The target is a nucleoside-diphosphate sugar epimerase from Ligilactobacillus animalis.

Target sequence: MGAWQVLLNEADWVIDCVGILWPDRKRQLNYQNASIQPVKQIITTIKTSETKFLFISANAGPPAYLKAKRAVEKYARQVLGKRAYVVYPGLIYDRTKKSTYYLGKILHVIAALPGLKRYRPVERKILAQAIEKILQGETSEFEMFRK

Starting minibinder sequence: MRYRVPRVRLRVEIPDSDDGPDRAAILILTKDGDLRVIVPGPDREIREELLREAAALARAIRDALESA

Predicted complex (target, then binder):
Amino acid sequence: MGAWQVLLNEADWVIDCVGILWPDRKRQLNYQNASIQPVKQIITTIKTSETKFLFISANAGPPAYLKAKRAVEKYARQVLGKRAYVVYPGLIYDRTKKSTYYLGKILHVIAALPGLKRYRPVERKILAQAIEKILQGETSEFEMFRK
Amino acid sequence: MRYRVPRVRLRVEIPDSDDGPDRAAILILTKDGDLRVIVPGPDREIREELLREAAALARAIRDALESA
């Protein structure tokens, strides 16, 4: 068992916070090898410990991206049971990532329209506050998938 | 749970180990209130993007924990 695997199994919480939004053919990145398999490896690593796992899924996105998120959610719940927690943010934005920031601001305005709430973006600070509630044993509105 | 402490130690680390999952950034919260970011590197460009996103989220979580 490697050093990082020991850290995971001794942790109180492990939070997965990264996945690609679009495949990159030049670097042979796809959702399977960059978003599904790495997270499944994390989940399998903590299968026999008491570590709780928080998966940052998505409320909206490209269909293949969402399919990958749903596959990971299913695996996490099957392997970890009650130790698996999932949040469903929209696009996460702040000023430190201008491409995401401007898109987030645009979608925030558009998502105020009826029927478009599932595209509602979230500022990173707000998502972190929701995560903090979950880490403290409370529930969060972000645990509900919005259609 | 009792992560309502005045200080949360945040460490952003890139381990020299090949044992981590490829292309994943992981936040680890210990029972002692240490918040660690582990970013195993697939390639340099992806690693830097993953690090920025993971570190930004980790800082926001630390701030939330310290404010609670």

All structures and outcomes below come from computational prediction and scoring of the interface, with nothing measured experimentally.

## Step 1: G20A

G20A leaves predicted binding about the same. The binder's loop glycine only grazes target W4 and Q41, while alanine rests its methyl group against the W4 ring. Elsewhere, binder I26 gains contact with target V14 and binder L57 loses target R124. The starting sequence remains the best design so far.

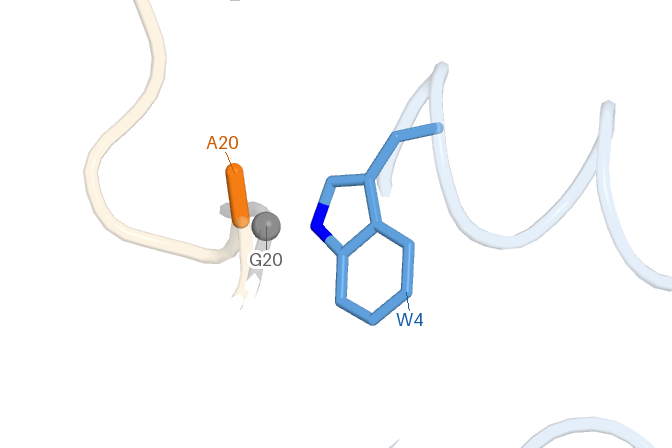
G20A beside target W4, with the old side chain in gray, the new one in orange and target residues in blue. Dashes in these pictures mark polar contacts in a single prediction; the description keeps to bonds found in a majority of the models.

## Step 2: Y3W + E49G + E53D + L65I

Y3W + E49G + E53D + L65I ranks level with the start and is not kept. Loop residue 3 gives up its hydrogen bonds to target D12 and Q136. In the binder's helix, the shorter D53 loses the salt bridge to target K97, I65 touches target E132 as leucine does, and position 49 has no steady partner either way. The lost polar contacts seem dispensable here.

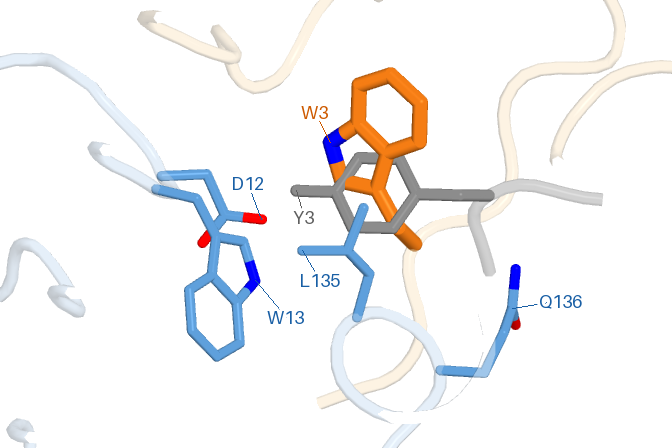
Y3W with target D12, W13, L135 and Q136.

## Step 3: G20L + I26V + L29E + A56M

G20L + I26V + L29E + A56M is a far poorer predicted binder and is discarded. Binder L29, in the second strand, pairs its backbone with target D12 and W13 and lies against W13 and L135. Glutamate keeps none of this. On the same strand, V26 loses isoleucine's contacts with target L8 and I42. Binder L20 finds no lasting partner, and M56 still meets target R124. Disruption of the hydrophobic strand is the likely cause, although no replacement is isolated.

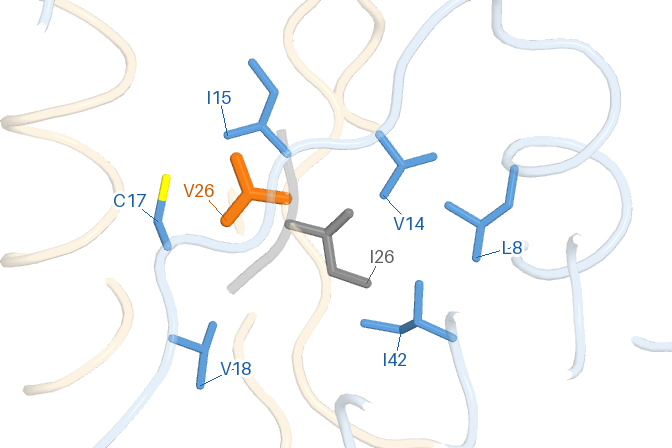
I26V among target L8, V14, I15, C17, V18 and I42.

## Step 4: R2K + Y3I + I61T + A68L

The ranking hardly moves with R2K + Y3I + I61T + A68L, so the start stays in place. Binder I3 lacks the hydrogen bonds of Y3, and the smaller, more polar T61 only brushes target A128 and I131. At the binder's ends, K2 settles against target Q136 and L68 against target E132. Gains and losses may be cancelling.

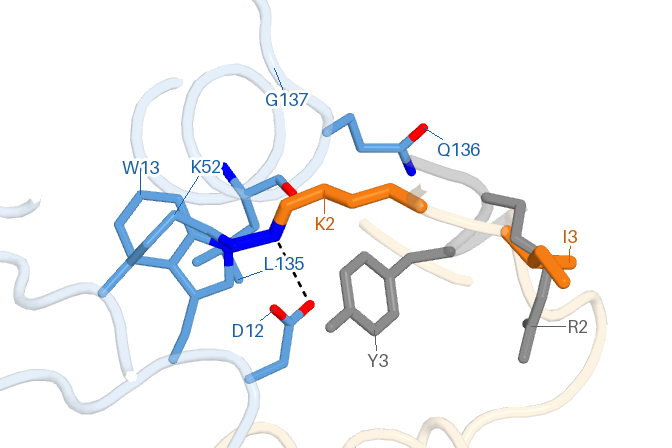
R2K + Y3I near target D12, W13, L135 and Q136.

## Step 5: R4L + D19E + R36K + I61A

R4L + D19E + R36K + I61A ranks far worse and is dropped. The binder cannot be placed reliably, so there are no new contacts to interpret. In the starting design, binder D19 lies against target G2 and W4, and binder I61 against target A128 and I131, while R4 and R36 make little or no contact. Trimming I61 to alanine could leave a hydrophobic gap, but that is a guess.

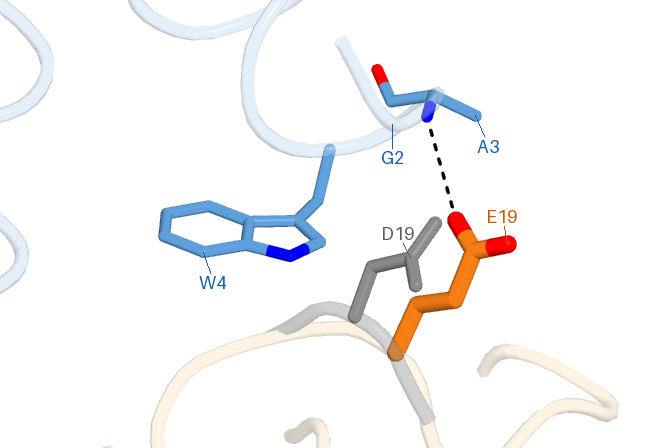
D19E with target G2, A3 and W4.

## Step 6: P21G

Predicted binding is essentially unchanged by P21G, which is not carried forward. This loop proline nestles among target W4, P38, Q41 and I42, and glycine holds none of those contacts. The contacts do not explain why so visible a loss costs so little.

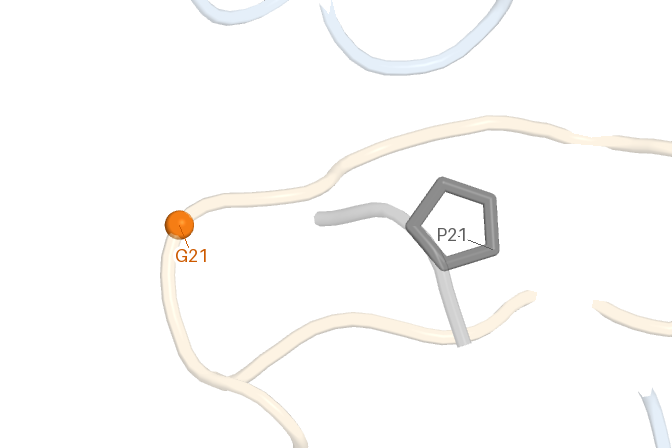
P21G, with the old binder overlaid on the new pose and no target residue near enough to draw.

## Step 7: D19E + A25Q + A54E + A64I

D19E + A25Q + A54E + A64I is predicted to destabilize the complex severely and is rejected. No trustworthy arrangement of the chains emerges. The replaced alanines all face the target: strand residue A25 pairs with target C17, and helix residues A54 and A64 lie by target C17 and V18 and by Q129 and E132, respectively. Larger side chains may crowd these sites, though their effects cannot be separated from the loop change at 19.

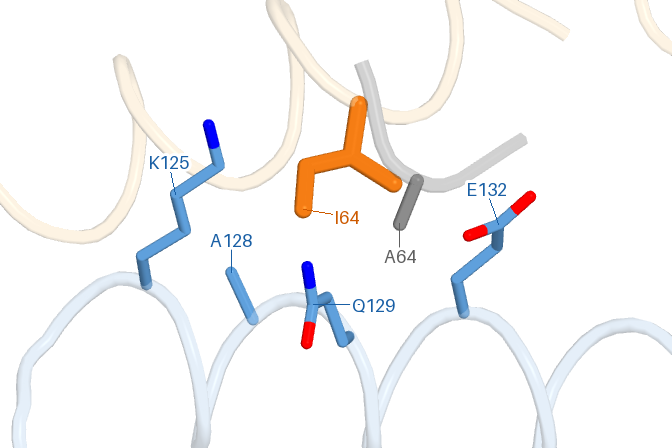
A64I with target K125, A128, Q129 and E132.

## Step 8: R23Y

R23Y is a better predicted binder and becomes the best design so far. The binder's loop arginine leans on target L29 and A34, whereas tyrosine contacts only L29. The gain therefore does not come from reaching more residues. Perhaps an uncharged ring of this size suits the leucine surface better than a flexible, charged chain.

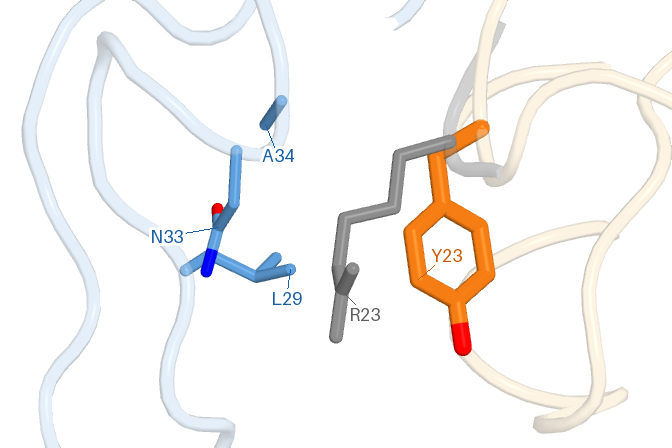
R23Y beside target L29, N33 and A34.

## Step 9: G20L + D22M + A25R + I61L

Added to the R23Y design, G20L + D22M + A25R + I61L makes predicted binding weaker and is set aside. In the binder's loop, L20 reaches target W4 and M22 stays marginal. Binder R25 preserves the pairing with target C17 and adds a hydrogen bond to the V18 backbone. Binder L61 keeps target I131 but trades A128 for E132 and L135, while binder L57 loses target C17 and I131 and binder A60 loses R124. A less well seated helix may outweigh the new contacts.

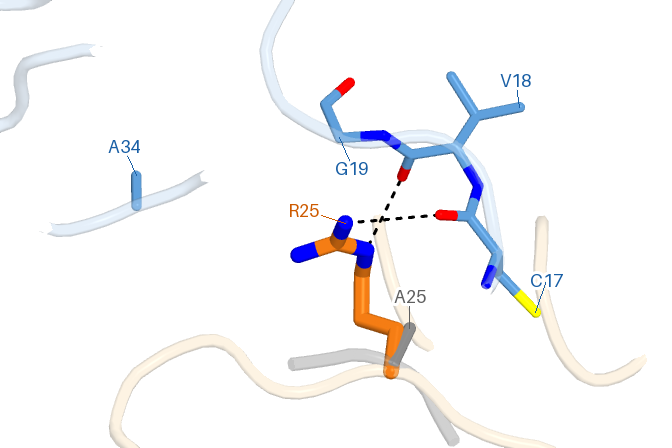
A25R with target C17, V18, G19 and A34.

## Step 10: R2W + D19E + L50I + A60E

R2W + D19E + L50I + A60E is superior by the score, and all four join R23Y in the best design so far. Binder W2 now rests on target D12, E19 touches target W4 without the earlier hydrogen bond, and I50 draws back from target V18. Binder E60 lies along both target R124 and K125, where alanine reaches only R124. An acid plausibly suits that basic patch, although E60 forms no modelled salt bridge and the credit belongs to the set.

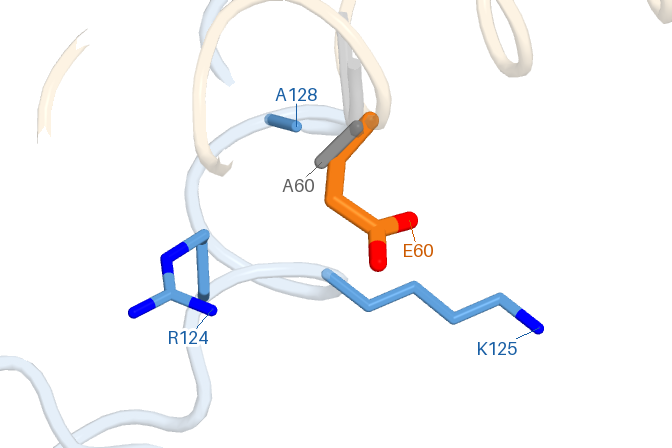
A60E beside target R124, K125 and A128.

## Step 11: Y23W

With Y23W, predicted binding is much weaker, so tyrosine stays. Tryptophan touches target A34 as well as L29, but binder E45 loses its salt bridge to target R27 and binder R36 leaves target L7. Binder A25 also shifts its packing from target C17 to V18. The larger ring may fit only by disturbing the rest of the interface.

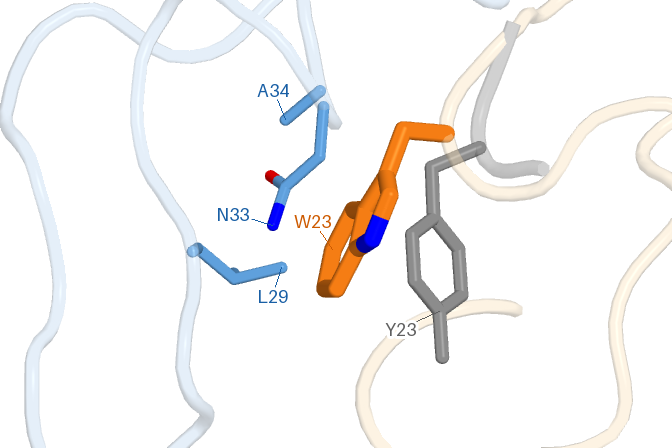
Y23W beside target L29, N33 and A34.

## Step 12: Y3T + P21S + D22T + A54Y

Y3T + P21S + D22T + A54Y is far inferior by the score and is not adopted. Binder T3 and S21 lose hold of the target, while T22 meets target P38. Binder Y54 presses against target C17 and hydrogen bonds to its backbone, but the salt bridges from binder E45 and E53 to target R27 and R124 disappear. Since positions 3 and 21 tolerate other replacements, bulk at 54 is a reasonable suspect.

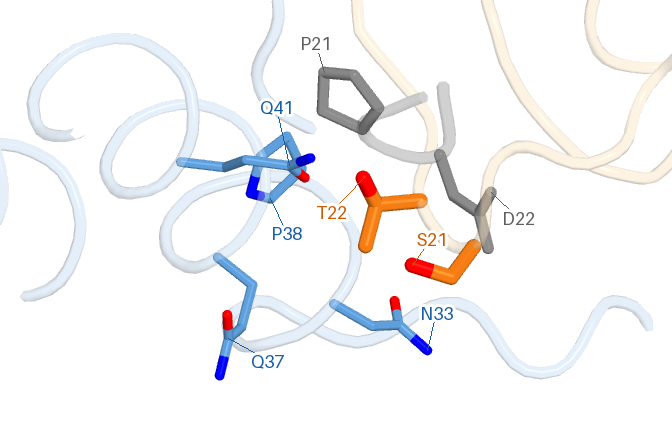
P21S + D22T near target N33, Q37, P38 and Q41, with the old binder overlaid on the new pose.

## Step 13: E19D

The reversal E19D makes no real difference to the ranking, and E19 is retained. The shorter aspartate only skims target W4, and binder Y3 loses its hydrogen bond to target D12. This suggests that the gain in step 10 owes little to position 19.

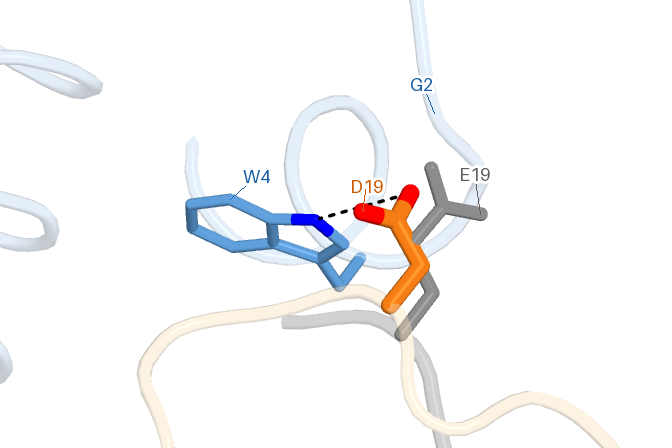
E19D with target G2 and W4.

## Step 14: I61V

I61V is about as good a predicted binder as the best design so far, which keeps I61. Valine is a carbon smaller but similarly branched and nonpolar, and it still fits against target A128 and I131. Neighboring binder L57 gains contact with I131, possibly making up for the lost volume.

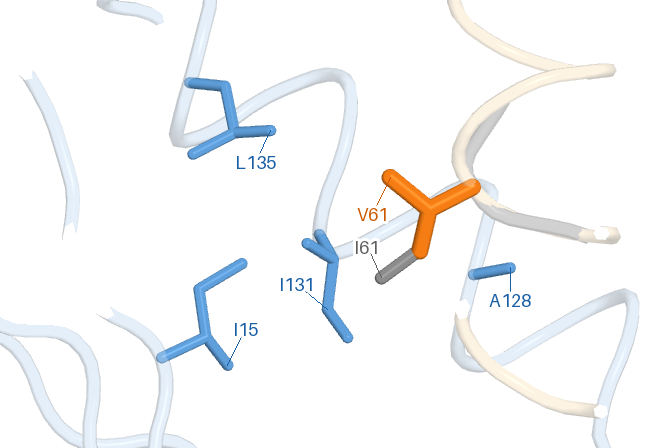
I61V among target I15, A128, I131 and L135.

## Step 15: L27M + I38L + E60Y + A64G

L27M + I38L + E60Y + A64G ranks worse and is left behind. In the binder's strands, M27 keeps the pairing with target I15 and adds contact with C17, while L38 just reaches target L7. Binder Y60 covers target R124, K125 and A128 but carries no negative charge, and G64 gives up alanine's snug contact with target Q129 and E132. The lost charge and glycine's poor helix propensity could both contribute.

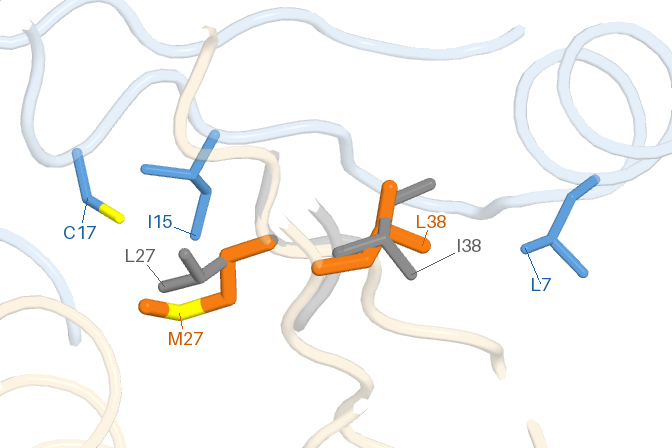
L27M + I38L with target L7, I15 and C17.

## Step 16: A24V

A24V is predicted to destabilize the complex, so alanine remains. Just before the binder's pairing strand, A24 lightly touches target D16, P38 and I42, and valine makes firmer contact with P38. That alone does not explain the loss, though a branched side chain might strain the entry into the strand.

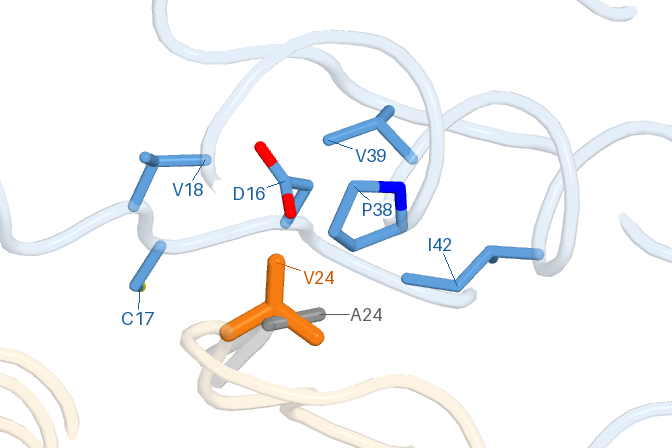
A24V among target D16, C17, V18, P38, V39 and I42.

## Step 17: I28V

I28V scores on a par with the best design so far and is not taken up. The shortened strand residue keeps target L7 but no longer reaches L8. Elsewhere, binder K31 gains target A11 and binder Y3 loses its hydrogen bond to target D12. A slightly smaller hydrophobic side chain appears sufficient here.

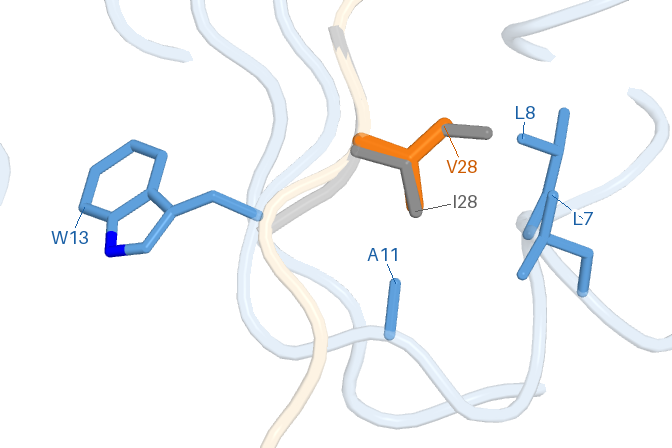
I28V with target L7, L8, A11 and W13.

## Step 18: S17E

S17E has no appreciable effect on predicted binding and is not kept. Neither serine nor glutamate at this binder loop position makes lasting contact with the target, so the added charge probably faces solvent.

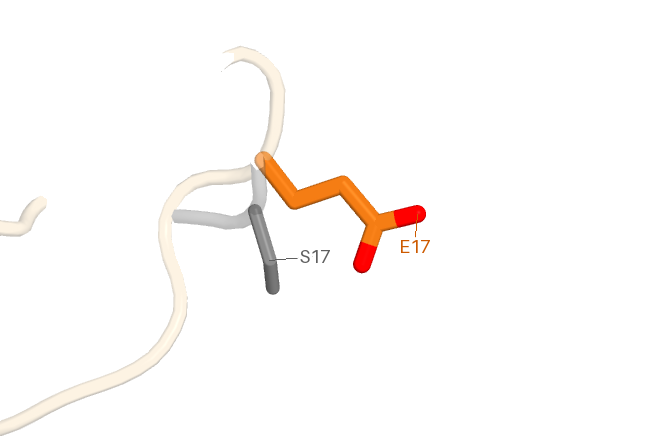
S17E, with no target residue near enough to draw.

## The final design and what the target favors

The best design overall carries R2W + D19E + R23Y + L50I + A60E. It ranks far better than the start, and its interface is predicted with confidence.

Final sequence: MWYRVPRVRLRVEIPDSDEGPDYAAILILTKDGDLRVIVPGPDREIREEILREAAALAREIRDALESA

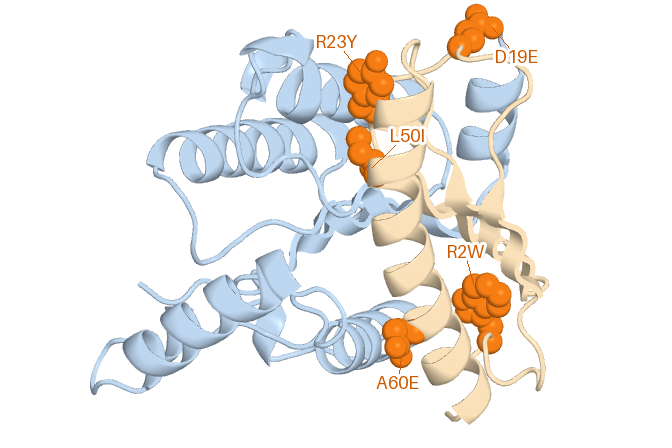
The whole final complex, with the target in pale blue, the binder in pale orange and side chains that differ from the start as orange spheres.

The predictions favor a binder that pairs a hydrophobic strand with the target's D12 to C17 segment. Binder A25, L27 and L29 supply the backbone hydrogen bonds, while I26 and I28 meet target I42, L7 and L8. Alongside it, the binder's helix sets nonpolar L57, I61, A64 and L65 against the target helix running from R124 to L135. Valine is tolerated at 28 and at 61.

Around this core, the favored design places acids near the target's basic residues: binder E45 and E49 form salt bridges with R27, E53 forms one with R124, and E60 lies against R124 and K125. At binder position 23, facing target L29, the predictions prefer tyrosine to arginine and strongly prefer it to tryptophan. Binder loop positions 17, 19, 20 and 21 are forgiving of the single replacements tried.

The predictions argue against tryptophan at 23 and valine at 24. Less certainly, because the evidence comes from combined replacements, they also discourage a charge at binder position 29, bulk at 25 or 54, alanine at 61, and glycine or isoleucine at 64. Several poorer designs gain a local contact while losing others, so judge a larger side chain by what happens across the whole interface.